The starting design is a 71-residue helical minibinder aimed at a contact-dependent growth inhibition system immunity protein from Prevotellaceae. Every structure and outcome here is computed, and none has been measured.

Target: MKMEQENNSKGLTARILGEQPTALQKTLNKTISQLLHHEWVGPTPTHDDSFIQQNLYRLYHTIVADLDIEDVRFLINQEILLDDMMPIALGYLRMNILAEGDFYEGDLLNAVLSVSNIFWENHLELKMSLKNIINENLGVIESSDIPRKVIRNTENFLFDS

Starting binder: RPRLPVPPSVKEVLRVGPDVESEEELAAVEALAEEVARELTPEEWEALDEHLDRIGDLLPFLQRAVRRVRQ

Co-folded model of the target and the binder:
Amino acid sequence: MKMEQENNSKGLTARILGEQPTALQKTLNKTISQLLHHEWVGPTPTHDDSFIQQNLYRLYHTIVADLDIEDVRFLINQEILLDDMMPIALGYLRMNILAEGDFYEGDLLNAVLSVSNIFWENHLELKMSLKNIINENLGVIESSDIPRKVIRNTENFLFDS
Amino acid sequence: RPRLPVPPSVKEVLRVGPDVESEEELAAVEALAEEVARELTPEEWEALDEHLDRIGDLLPFLQRAVRRVRQ
Repeated sequence: MKMEQENNSKGLTARILGEQPTALQKTLNKTISQLLHHEWVGPTPTHDDSFIQQNLYRLYHTIVADLDIEDVRFLINQEILLDDMMPIALGYLRMNILAEGDFYEGDLLNAVLSVSNIFWENHLELKMSLKNIINENLGVIESSDIPRKVIRNTENFLFDS
Repeated sequence: RPRLPVPPSVKEVLRVGPDVESEEELAAVEALAEEVARELTPEEWEALDEHLDRIGDLLPFLQRAVRRVRQ
């Protein structure tokens, strides 16, 4: 038996990206700092600093392969690296449309739907992919207890012309 | 990076909070949040503290209601 990390070491994000085209797989071992082409400036945050600052510092030093679902939700919510994060988020949603980060069922879907229309207009393939995912899961969405606002945003996304 | 999960009763408030649109609805959800907070166990309070700043970014009124009960 190999070491536990080696045998099941890839997180779910790594597995999702492993199923993507090779170009997207190249990000697996890059940190968020490397993808942003920006190194952290200033002192290491402490408990006295905001959560956003502390979490960004941690993420700056986290490789994509090690991101969890809440990390992806956070980055999308902050509109950081949307080109890299959205394919991963859609992978999570393909597996479970009600995928939950830290806060509630559907909080990942809500973050994805809340991204500006400009992103979607510039990424029509991803837009169509999300529409397909929603269509395949309409029954689950409509029978769920997710916020009505998220259901409304889902409908708006699906029927936006 | 282990995080303690948000208590289920708090998650219920987080689920309904985005739907608040009126002052009456806000007052009702704030009252619910305060009732939930009064019923948390010490372990659940510790778990909530790990998320409290993030909750404030999502639903500022919830953060305020929870802190009010804590005092």

The binder's first and third helices meet around target F103, which touches binder K11, L14, R54, I55 and L58. The first helix continues along the target's D145–K149 stretch, while binder R3, in the N-terminal loop, pairs with target D68 and D102. Each step mutates the current lead, the best design so far.

## Step 1: R3N

Problem: Would ordering R3N give me a better binder?

Solution: No, a far worse one is predicted. The variant has no reliable pose, but neutral asparagine cannot replace the arginine's salt bridges to target D68 and D102, a likely cost.

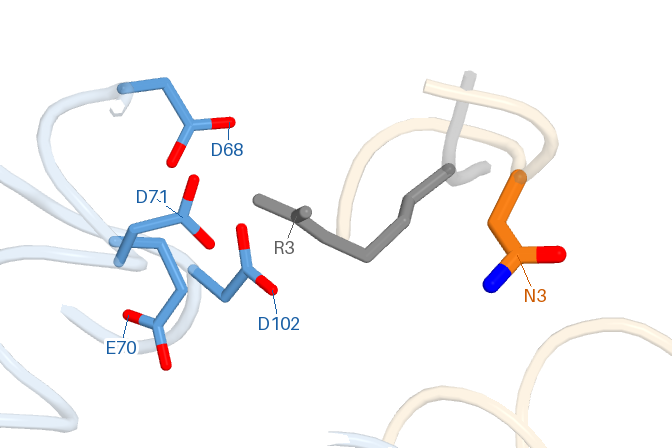
R3N overlaid on the earlier pose near target D68 and D102, with the old side chain gray, the new one orange and target residues blue. Each close-up shows one of several predicted models, with close polar atoms joined by dashes; only those that persist from model to model count as bonds in the text.

## Step 2: R15I and L58A

Problem: Does the R15I, L58A variant bind more tightly than the current lead?

Solution: No, much less tightly in the prediction, and its placement is uncertain. Binder R15 hydrogen-bonded to the backbone of target D145, and binder L58 rested on target F103. Either loss could matter.

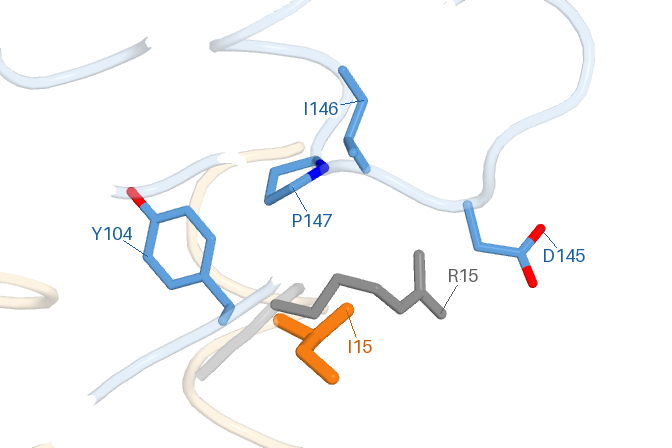
R15I beside target Y104, D145, I146 and P147.

## Step 3: D57E

Problem: Hypothetically, would D57E make binding worse or better?

Solution: Neither, as modelled. Both acids only graze target I52, so the extra methylene seems to add little.

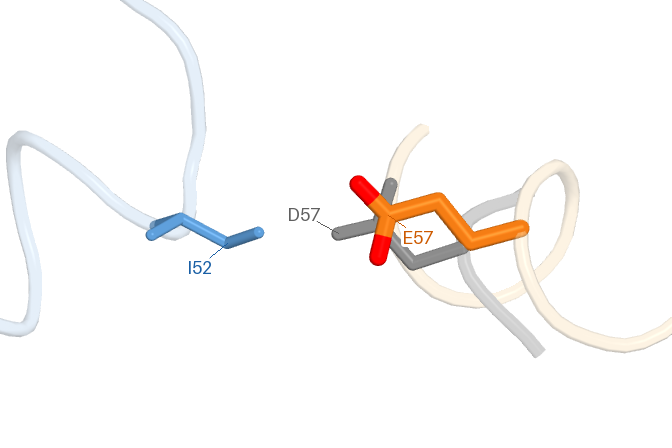
D57E beside target I52.

## Step 4: R1I and E21K

Problem: Is R1I with E21K deleterious to binding?

Solution: Yes, it is predicted to be, and no dependable pose emerges. Binder R1 had no stable contact, while binder E21 paired with target R152. Reversing that charge may cause repulsion, though neither mutation is tested alone.

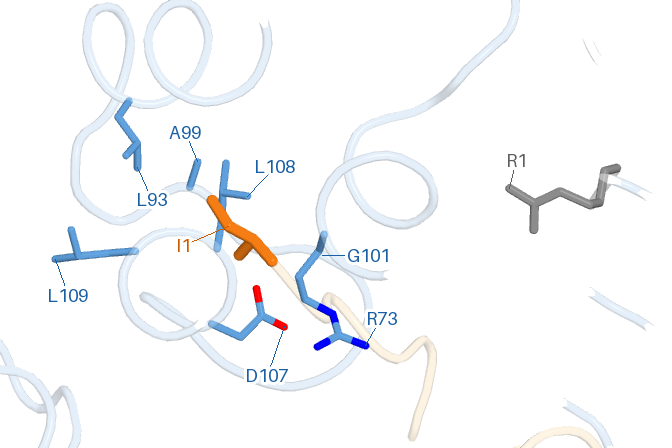
R1I overlaid on the earlier pose, with target R73, L93 and D107 among the residues drawn.

## Step 5: D53K

Problem: Does D53K hurt or help binding?

Solution: It hurts predicted binding badly, leaving the pose unresolved. Binder D53 had no lasting hold on the target, so contacts don't explain this.

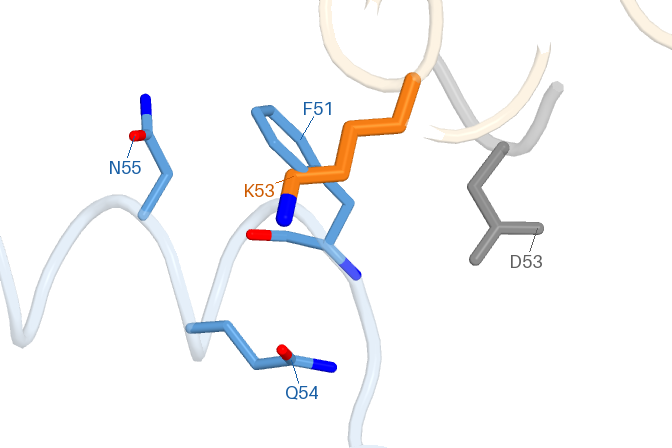
D53K overlaid on the earlier pose near target F51, Q54 and N55.

## Step 6: V6Y and D19T

Problem: Plainly, does V6Y with D19T help or harm?

Solution: It greatly harms predicted binding, with no trustworthy pose. Binder V6 only brushed target D102 and F103. Binder D19 paired with target R148 and hydrogen-bonded to the backbone there and at K149. Losing that acid is a plausible cause, but so is the tyrosine's bulk.

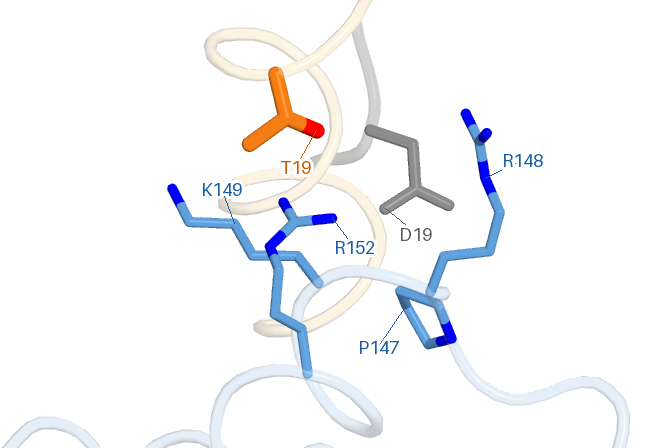
D19T overlaid on the earlier pose near target P147, R148 and K149.

## Step 7: P18E

Problem: Would ordering P18E give me a better binder?

Solution: Yes, a better one is predicted. The proline simply leaned on target P147. Glutamate keeps that contact, hydrogen-bonds to target Y104 and forms a salt bridge with target K149, which probably explains the gain. P18E joins the current lead.

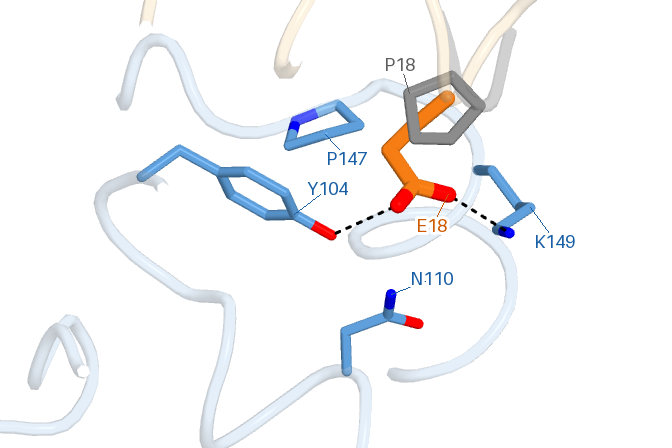
P18E among target Y104, P147 and K149.

## Step 8: R54E and L58A

Problem: Does the R54E, L58A variant bind more tightly?

Solution: No, less tightly, as computed. Binder position 54 trades salt bridges with target E70 and D102 for one with target R73, and now holds a negative charge near target E70. The short alanine lets go of target F103. Both changes may contribute.

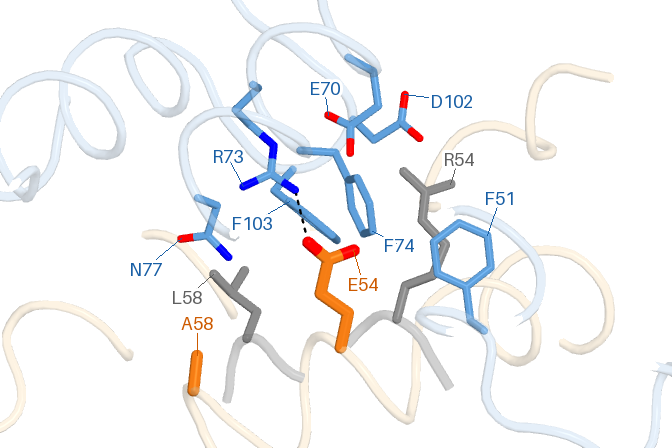
R54E and L58A near target E70, R73, D102 and F103.

## Step 9: R15K and H51N

Problem: Would R15K with H51N make binding worse or better?

Solution: Far better, the prediction says. Lysine swaps the arginine's backbone hydrogen bond at target D145 for a salt bridge, and lies against target Y104. Binder position 51 loses its faint touch on target D102. Meanwhile, binder R3 releases target D68 and D102, and binder R1 pairs with target D68 and D71. This step alone cannot divide the credit, and both mutations join the current lead.

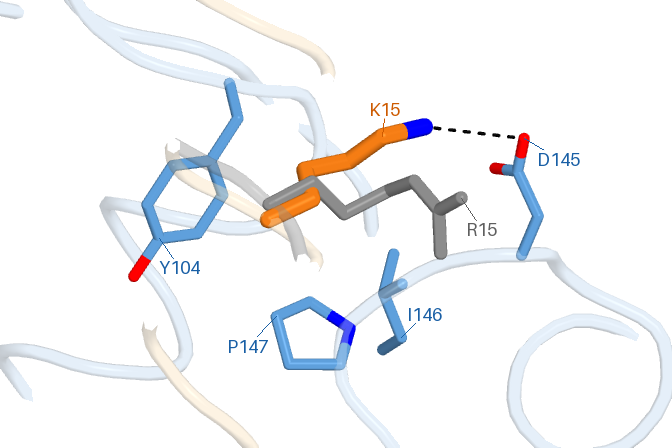
R15K beside target Y104, D145 and P147.

## Step 10: D19G

Problem: Is D19G deleterious to binding?

Solution: Yes, severely so in the model. Glycine gives up the salt bridge to target R148 and the hydrogen bonds to the target's R148 and K149 backbone. Its own backbone bonds to target R152 instead, and the binder shifts, suggesting that the aspartate is an anchor.

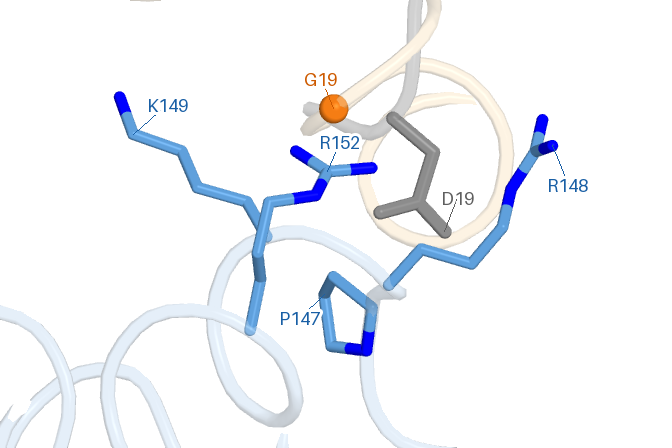
D19G beside target R148, K149 and R152.

## Step 11: K15R and D53K

Problem: Does K15R with D53K hurt or help?

Solution: It sharply hurts predicted binding. Arginine returns to the backbone of target D145, giving up the salt bridge, and the new lysine touches target S50. Step 5 makes D53K the likelier culprit.

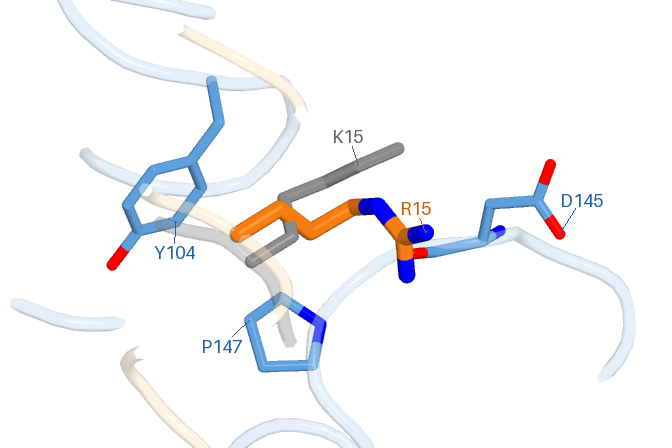
K15R beside target Y104, D145 and P147.

## Step 12: K15R

Problem: Plainly, does K15R alone help or harm?

Solution: Neither, really, in the prediction, and the current lead keeps lysine. A backbone hydrogen bond to target D145 seems to serve about as well as the salt bridge. That points to H51N as the main source of step 9's gain, although asparagine has no persistent contact to explain it.

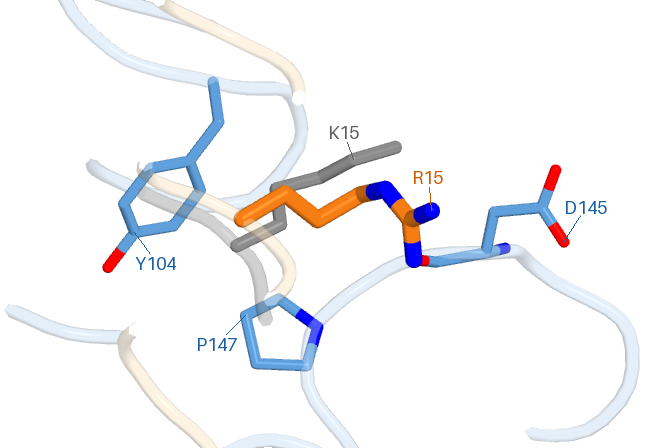
K15R with target Y104, D145 and P147.

## Step 13: K15R and D57E

Problem: Would ordering K15R with D57E give me a better binder?

Solution: No, a worse one is expected. Arginine again bonds to the backbone of target D145, and glutamate now rests more fully on target I52. Each was neutral alone, D57E in an earlier design, and the contacts don't account for the decline.

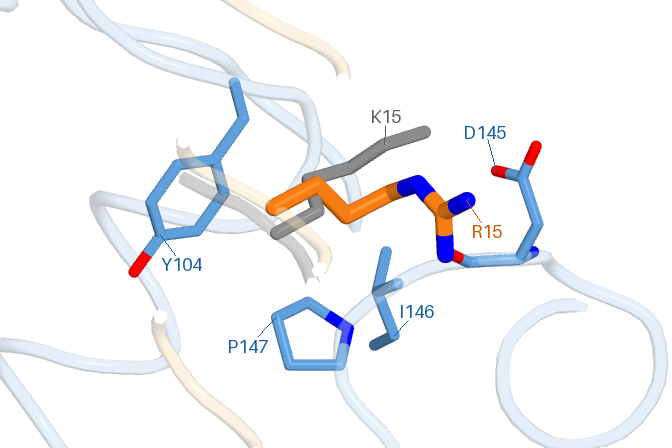
K15R near target Y104, D145, I146 and P147.

## Step 14: E23D and D57E

Problem: Does the E23D, D57E variant bind more tightly?

Solution: No, less tightly, as modelled. Neither acid at binder position 23 engages the target. Binder E57 gains packing on target F51 and I52 and a hydrogen bond to the former's backbone, while binder R1 loses target D71. Added contacts need not improve a design.

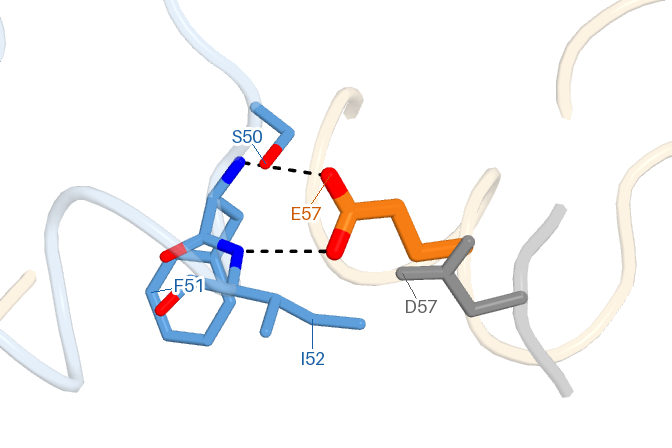
D57E beside target S50, F51 and I52.

## Step 15: R54K

Problem: Would R54K make binding worse or better?

Solution: Worse, by prediction. Lysine still touches target F51 and F103 and pairs with target D102, but loses the salt bridge to target E70. Arginine's broad guanidinium group probably spans these acids better.

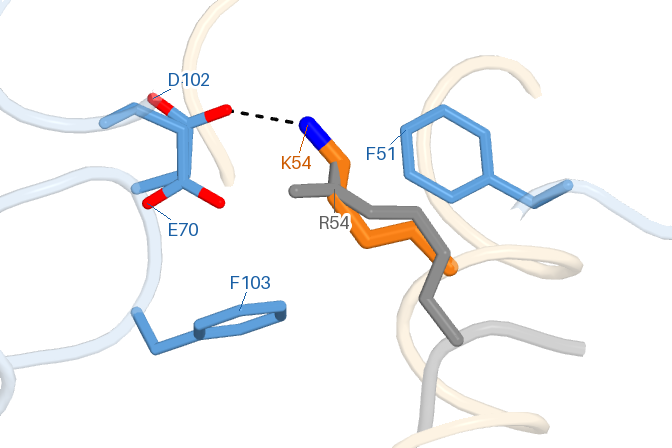
R54K among target F51, E70, D102 and F103.

## Step 16: K15R and L58Q

Problem: Is K15R with L58Q deleterious?

Solution: Yes, the computed loss is large. Arginine makes its usual backbone bond to target D145, while glutamine leaves target F103 and just skims target R73 and N77. Since K15R alone is neutral, suspicion falls on L58Q.

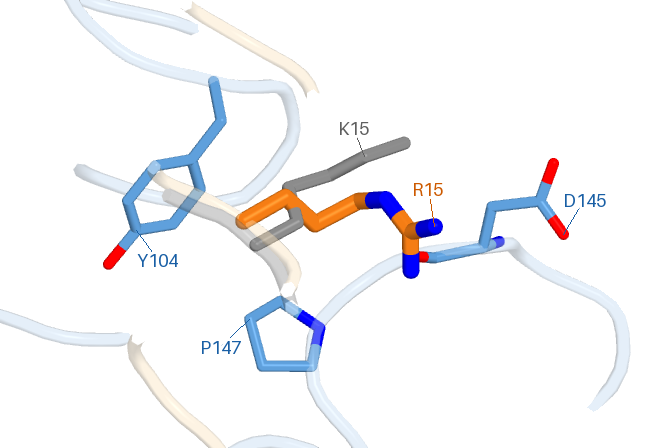
K15R next to target Y104, D145 and P147.

## Step 17: L58Q

Problem: Does L58Q alone hurt or help?

Solution: It hurts predicted binding heavily. This time glutamine stays against target F103, so touching the ring is apparently not enough. A polar amide likely suits it less than leucine's hydrocarbon, and may also weaken the binder's own packing.

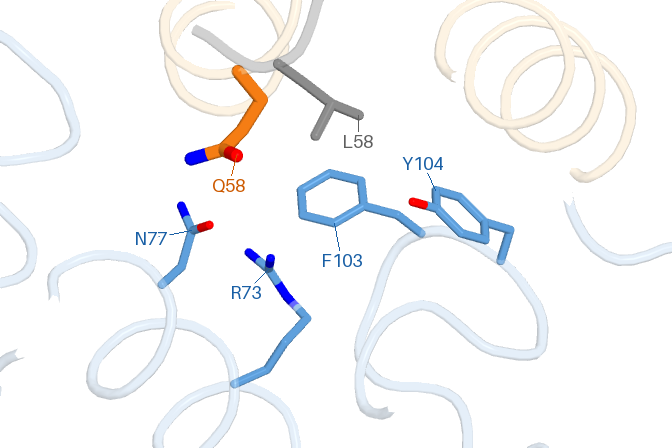
L58Q near target R73, N77 and F103.

## Step 18: D53K and L58Q

Problem: Plainly, does D53K with L58Q help or harm?

Solution: It does great harm in the prediction, as each did alone. Lysine reaches the backbone of target D49 and lies against target S50 and F51, while glutamine abandons target F103. The new contacts bring no rescue.

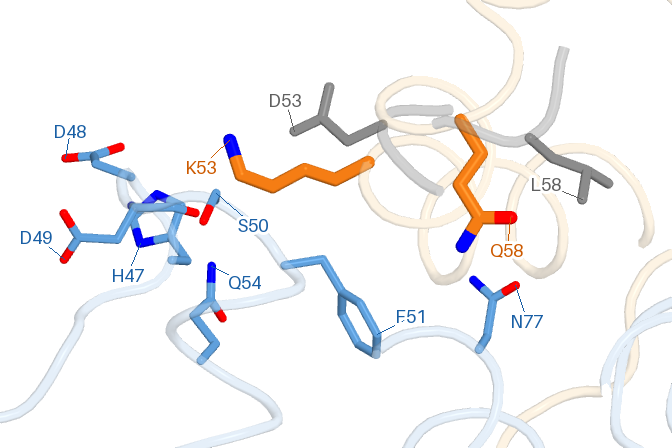
D53K and L58Q with target D49, S50, F51 and N77.

## Step 19: R1D

Problem: Would ordering R1D give me a better binder?

Solution: No, a far worse one is predicted. Aspartate pairs with target R58 but forfeits the arginine's salt bridges to target D68, D71 and D102. A negative charge probably fits this mostly acidic patch poorly.

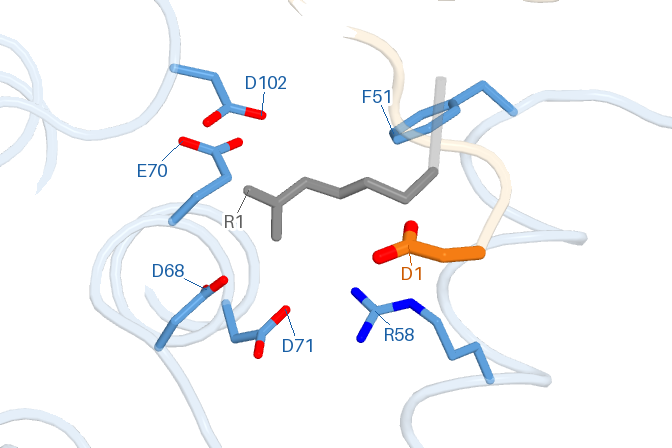
R1D near target R58, D68, D71 and D102.

## The final design

The best design comes from step 9 and carries R15K, P18E and H51N. Its modelled interface is confident, and its predicted binding is far better than at the start.

Final binder: RPRLPVPPSVKEVLKVGEDVESEEELAAVEALAEEVARELTPEEWEALDENLDRIGDLLPFLQRAVRRVRQ

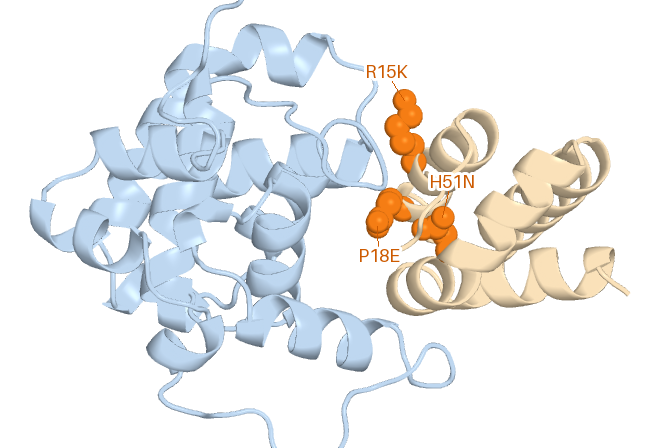
The final complex, with the target pale blue, the binder pale orange and the side chains that differ from the start as orange spheres.

## What this target wants

The predictions favor hydrophobic cover on target F103, supplied by binder L58 and L14, with binder K11 alongside pairing with target E100.

Around it, they favor complementary charge. The target's acidic patch of D68, E70, D71 and D102 suits arginine at binder position 54 and in the N-terminal loop, at position 3 initially and position 1 in the final design. The target's basic R148, K149 and R152 suit binder D19, E18 and E21, respectively. Binder position 15 takes lysine or arginine beside target D145.

They also favor asparagine over histidine at binder position 51, by inference, and aspartate over lysine at 53, though contacts explain neither. The binder changes they warn against are an acid at 1, asparagine at 3, glycine at 19, lysine at 53 or 54, and glutamine at 58. Extending binder position 57 toward target I52 brings no predicted benefit.